# Fitting a nanobody to holo-[acyl-carrier-protein] synthase

An arginine on a helix of the Actinomycetes holo-[acyl-carrier-protein] synthase was the landmark of this binding site, offering a long stem to pack against and a charged tip for hydrogen bonds. Beside it ran the edge of a beta sheet. All the structures and outcomes described here are predictions from models, and none has been checked by experiment.

Target sequence: MNRVGIDIAEVARIEESIARFGARFTARVFTPGELDDCGGDPRRLAARWAAKEAAIKALRLGPNVPTPPREVEVVGTPHGPELRLHGGLAARARGQGWIRAELSLTHTDTSAAAVVLAELAEPAGA

Starting nanobody: EVQLLESGGGEVQPGGSLRLSCAASGFTFSDRNMSWYRQAPGKQREWVSTIQYSGGTEYAESVKGRFTISRDNAKNTLYLQMSSLRAEDTAVYYCATIDDELALGPGARNLDYWGQGTLVTVKP

The predicted pose of the binder on its target:
């Protein structure tokens, strides 16, 4: 079975957060690897933010479940960006049967978007 | 080969207690985080509790205060002490050793190992 999440982020909102909070914002939201991959480019950071939100939507968690953005990581590879989950979000994804996820992201000068398509193993029958 | 073998399941009255055990072999037990998951009939498998190799523990909100996870590294054994059991605790309980991270890319391989499960039934 499959799950999908999509998100659109405004680059200006990422720029505003960096201007106001600096490293406190970026260290809270992004992993060191994500920051290295993006090289300070707010358009690339906005795309990672959109990817985090898209993955969280695909998890279909209840409204009071914590969703720390650093627990969703976009890992750059020679074949494109890949999704990695950590901590509580990883535990929830494993419980749901997440076995693989496809990630695509893009940006303009002002907007970024991401889509996550998750493949879930079928639940064990009773 | 990695093996995880759960035991200690059975039938119990509401409010009762059970202690689950998981005998581990085929890997360095003291180096791995260990977890309990459970699956009720017709439901998705859910995380119950984790004990880190360093001893830190975490619990799902639904079991906090009622369940206690522990480990004995000398015996390569993981435990789950369950008390104040309720009907909604009825499930197959699985022992697992899984990493804190879950890689989901096309070529991802995770070092996840699961036991076969032990049934816990809380009688009405």
């Amino acid at each position: 079975m499959n799950r999908v999440g999509i998100d659109i982020a405004e680059v200006a909102r990422i720029e505003e957060s960096i201007a106001r909070f600096g490293a406190r914002f970026t260290a809270r939201v992004f992993t060191p690897g994500e920051l290295d991959d993006c090289g300070g480019d707010p358009r690339r950071l906005a795309a990672r933010w959109a990817a985090k939100e898209a993955a969280i939507k695909a998890l279909r968690l209840g409204p009071n479940v914590p969703t720390p953005p650093r627990e969703v990581e976009v890992v750059g590879t020679p074949h494109g960006p890949e999704l990695r989950l950590h901590g509580g979000l990883a535990a929830r994804a494993r419980g749901q049967g997440w076995i693989r996820a496809e990630l695509s992201l893009t940006h303009t000068d002002t907007s970024a978007a991401a889509v996550v398509l998750a493949e879930l193993a079928e639940p064990a029958g009773a | 080969e990695v093996q995880l073998l759960e035991s200690g399941g059975g039938e119990v009255q509401p409010g009762g207690s059970l202690r689950l055990s998981c005998a581990a072999s085929g890997f360095t037990f003291s180096d791995r985080n260990m977890s309990w998951y459970r699956q009720a009939p017709g439901k998705q498998r859910e995380w119950v509790s984790t004990i880190q190799y360093s001893g830190g523990t975490e619990y799902a909100e639904s079991v906090k205060g009622r369940f206690t996870i522990s480990r004995d590294n000398a015996k390569n054994t993981l435990y789950l002490q369950m008390s104040s059991l309720r009907a909604e605790d009825t499930a197959v309980y699985y022992c697992a050793t899984i990493d804190d991270e879950l890689a989901l890319g096309p070529g991802a391989r995770n070092l996840d190992y699961w036991g076969q499960g032990t049934l816990v039934t809380v009688k009405p």

Numbering runs sequentially along each chain, with no antibody scheme, making that arginine R94. At the start, the binder's CDR3 loop surrounded it with I98, D99, E101, L102 and D112. Binder L102 and L104 also paired their backbones with the target's strands, while framework residues Y37 and W47 rested on the helix.

## D99->Y + D112->Q

This variant scored below the starting design. Binder D99 had hydrogen-bonded to target R94 through its backbone, and D112 had formed a salt bridge with the same arginine. After the swaps, the nanobody could not be placed reliably. Glutamine's lack of charge is a plausible cause, though the tyrosine may have contributed.

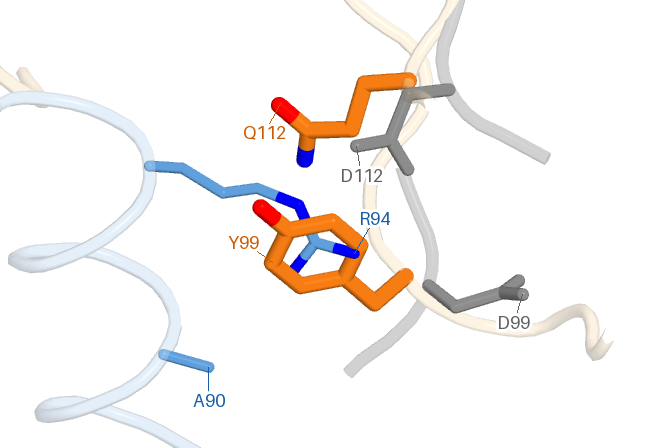
D99->Y + D112->Q overlaid on the earlier pose near target A90 and R94, with old side chains gray, new ones orange and target residues blue. Dashes in these pictures mark polar contacts in a single prediction; the description keeps to bonds found in a majority of the models.

## Y53->S + R109->N

Together, these swaps were predicted to be beneficial, and the variant became the best design so far. They replaced an aromatic ring in CDR2 and a positive charge in CDR3 with smaller polar groups. Neither position touched the target consistently before or after, so the contacts do not explain the gain.

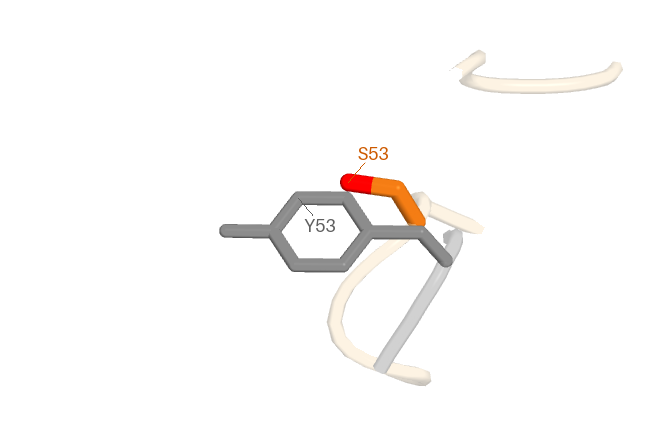
The Y53->S swap, with no target residue near enough to draw.

## E101->H

Histidine scored about level with the best design so far and was not kept. Binder E101 had lain against target R84 and H86, with a salt bridge to R84 and a backbone hydrogen bond to R94. H101 preserved everything except the salt bridge, suggesting that this charge pair was dispensable.

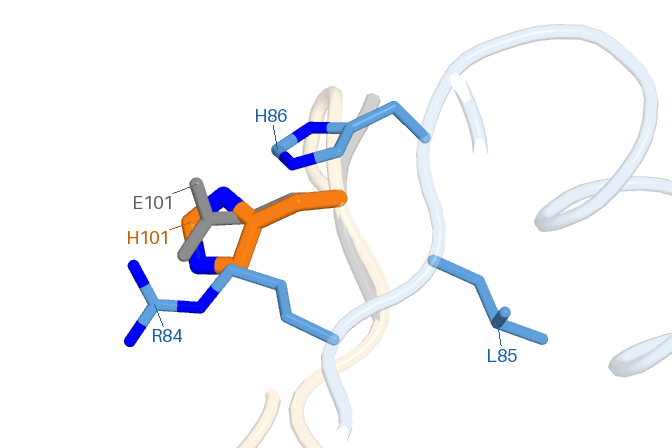
E101->H beside target R84, L85 and H86.

## D99->Y + L102->F

This pair was predicted to be strongly deleterious. Binder L102 had nestled between target L85 and R94 while bonding to the L85 backbone, and D99 had held R94 through its own backbone. No dependable binding arrangement remained. A rigid phenyl ring may be too bulky for the leucine's space, but its effect cannot be separated from the tyrosine's.

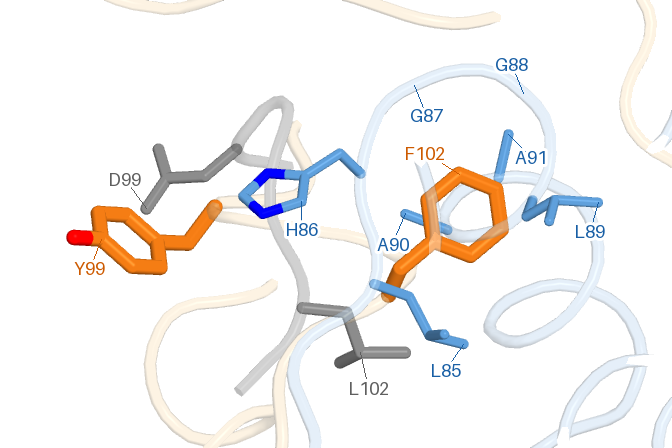
D99->Y + L102->F overlaid on the earlier pose, along target residues L85 to A91.

## G105->H + N110->E

The variant scored far below the best design so far. Binder G105 had only grazed target E82, L83 and A101, and N110 had brushed R94, yet swapping them left the nanobody's placement uncertain. Such light contacts explain little. The loop may have needed glycine's small size or flexibility, or the added charge may have disturbed it.

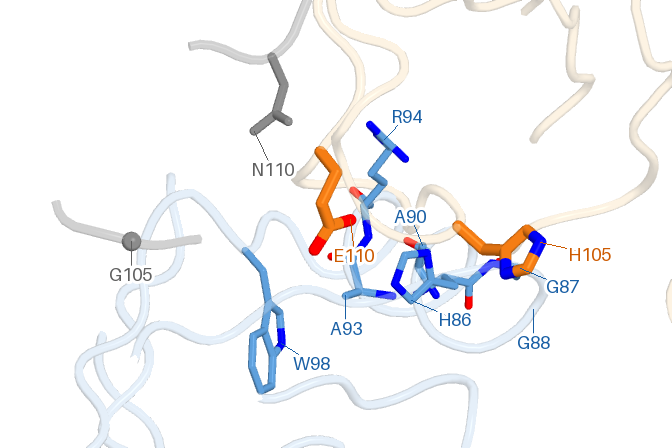
G105->H + N110->E superimposed on the earlier pose, with target residues including H86, R94 and W98.

## L102->E

A large penalty was predicted for this single swap. Where binder L102 had packed against target L85 and the stem of R94, glutamate gave no credible complex. The likely reason is that a carboxylate gives up favorable interactions with water on entering a greasy space, a cost that the nearby arginine apparently could not repay.

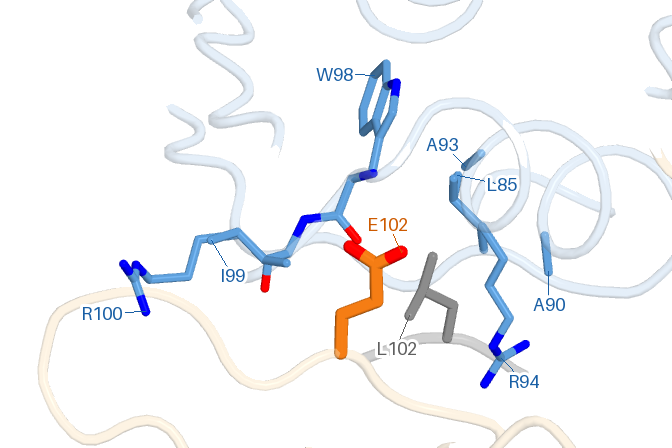
L102->E overlaid on the earlier pose, amid target residues including L85, A90, R94 and W98.

## D99->R + A103->I

This variant scored above the best design so far, and both swaps were carried forward. Binder A103 had scarcely reached target L83 and R84, whereas the larger isoleucine packed against R84. R99 kept the backbone hydrogen bond to target R94 despite the charge reversal.

Two contacts seen in the starting design also returned: binder D100 bonded to the backbone of target G87, and binder L102 touched A90. Better packing along the strand is an appealing explanation, but neither swap was tested alone.

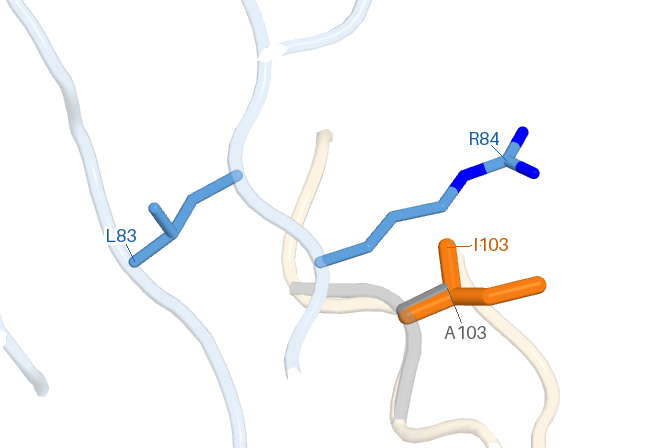
A103->I next to target L83 and R84.

## R99->P

Proline was predicted to be highly deleterious. Binder R99 had offered a backbone hydrogen bond to target R94, and with P99 the complex could no longer be modelled with confidence. Proline restricts backbone angles and lacks an amide hydrogen, so it may have distorted this part of CDR3.

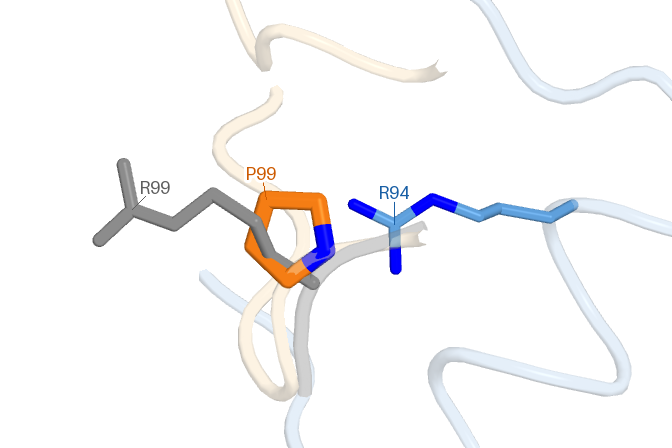
R99->P beside target R94.

## R99->T + L102->K

These swaps scored far below the best design so far. Binder R99 had bonded to target R94, and L102 had fitted among L85, A90 and R94, but the variant found no convincing position. As with glutamate, a charge at 102 probably suited that nonpolar space poorly, although threonine may share the blame.

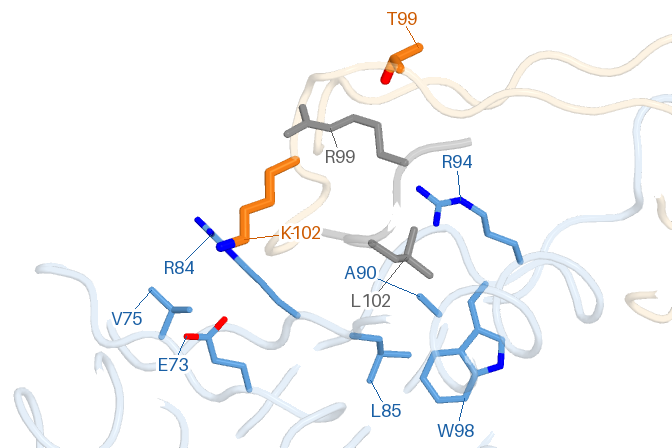
R99->T + L102->K laid over the earlier pose, with target residues including L85, A90, R94 and W98.

## E101->M

Methionine was predicted to be deleterious. Like histidine, it retained the packing on target R84 and H86 and the backbone bond to R94 while losing the salt bridge. Since histidine was neutral, that loss alone cannot explain the drop. Binder position 101 may simply prefer a polar side chain beside these polar neighbors.

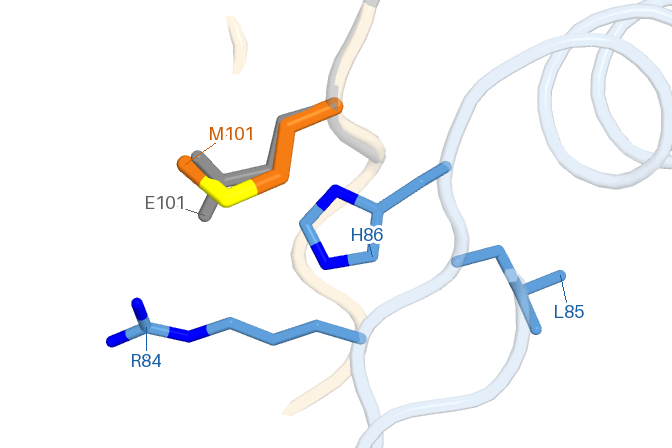
E101->M alongside target R84, L85 and H86.

## R99->G + L104->M

This combination scored far lower than the best design so far. Binder L104 had made backbone hydrogen bonds with target L83 and A101, its side chain lodged among L83, L85, W98, R100 and A101. Neither these contacts nor R99's bond to target R94 could be established in the variant, whose placement was unreliable. Glycine may have loosened the loop, methionine may have fitted less snugly, or both.

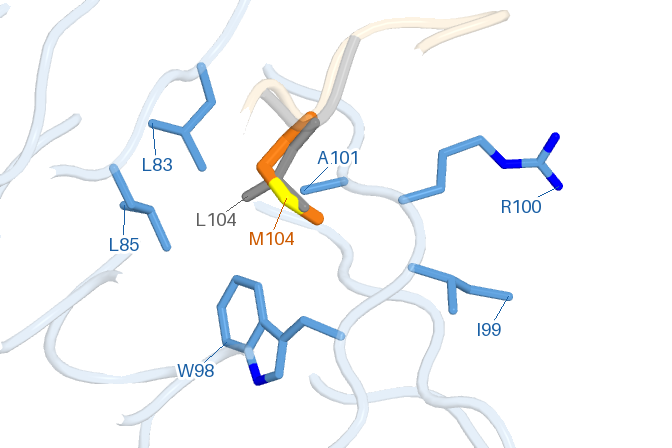
L104->M among target L83, L85, W98, I99, R100 and A101.

## I98->Y

Tyrosine was predicted to be strongly beneficial, giving a new best design so far. Both the old and new side chains packed against target R94, but an aromatic ring offers arginine a broad face and can attract its positive charge, which may explain the gain. The framework contacts shifted too: binder Q44 now touched target Q96, while binder Y37 lost a contact with R94.

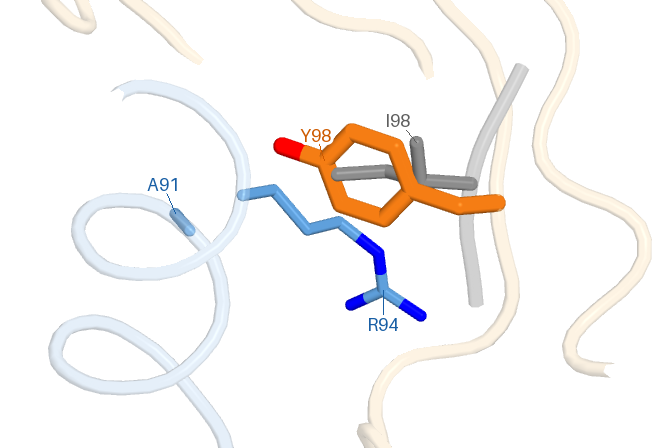
I98->Y near target A91 and R94.

## R99->P, with Y98 present

In this new setting, proline scored below the best design so far. P99 kept the backbone hydrogen bond to target R94, although binder Y37 lost its packing on target A91. The penalty was milder than before, perhaps because Y98 steadied the interface enough to absorb some strain. R99 stayed.

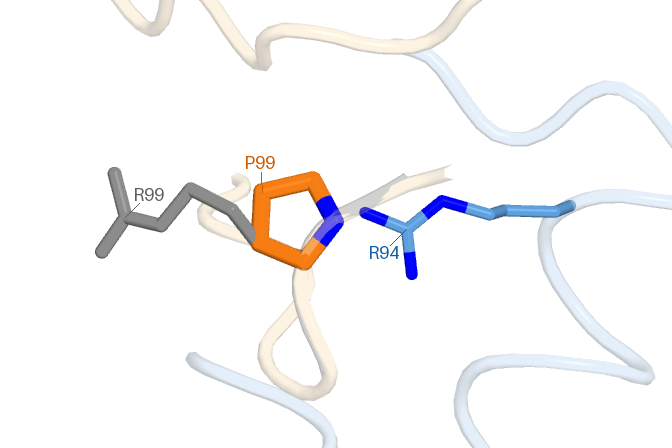
R99->P shown with target R94.

## G107->D

This swap was predicted to be neutral and was not adopted. Neither glycine nor aspartate at binder position 107 made lasting contact with the target, so this part of the loop seemed to have room for a small charged side chain.

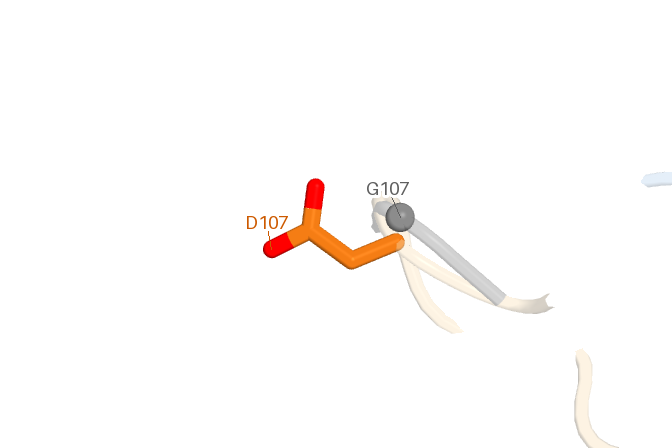
G107->D, with no target residue close enough to show.

## L104->F + G105->N

The pair scored far below the best design so far. Binder L104 had occupied the patch formed by target L83, L85 and W98 through A101, with G105 skimming E82 and L83. The variant had no well-defined binding mode. Crowding is a reasonable guess, since both side chains grew, but either could have been responsible.

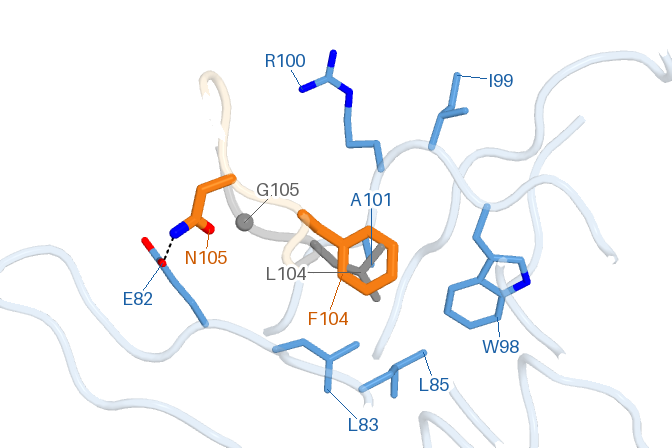
L104->F + G105->N overlaid on the earlier pose, with target residues including E82, L83, L85 and W98.

## The resulting design

The best design overall carried Y53->S + I98->Y + D99->R + A103->I + R109->N. It scored far above the start, and its interface was predicted with confidence.

Final nanobody: EVQLLESGGGEVQPGGSLRLSCAASGFTFSDRNMSWYRQAPGKQREWVSTIQSSGGTEYAESVKGRFTISRDNAKNTLYLQMSSLRAEDTAVYYCATYRDELILGPGANNLDYWGQGTLVTVKP

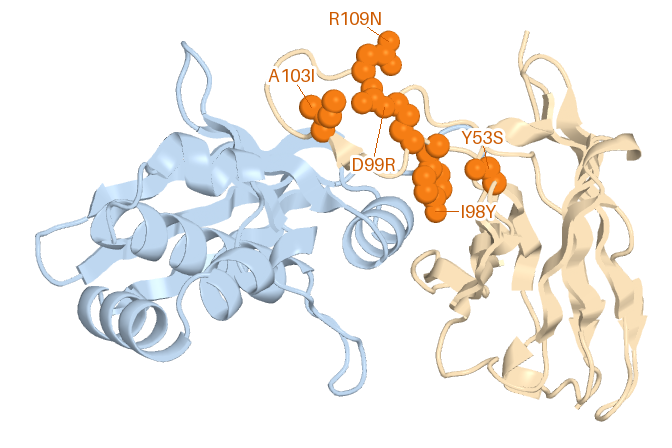
The whole final complex, with the target pale blue, the binder pale orange and side chains that differ from the start as orange spheres.

## What this target wants from a binder

The predictions favored a CDR3 that enclosed target R94 while pairing with the neighboring strands. Around the arginine, that meant tyrosine at binder position 98, the clearest single gain, and backbone hydrogen bonds from 99 and 101. An acidic residue at 112 is probably worth keeping, though it was never swapped alone.

Along the strands, the favored design had leucines at binder positions 102 and 104, supplying both backbone bonds and hydrophobic packing. Isoleucine at 103, introduced together with arginine at 99, added contact with target R84. Binder position 101 did better with glutamate or histidine than with methionine.

The predictions argued against proline at 99 and charge at 102. Every variant that altered L102, L104 or G105 scored far lower, mostly in paired swaps, so the cautious choice is to preserve those two leucines and the glycine that follows.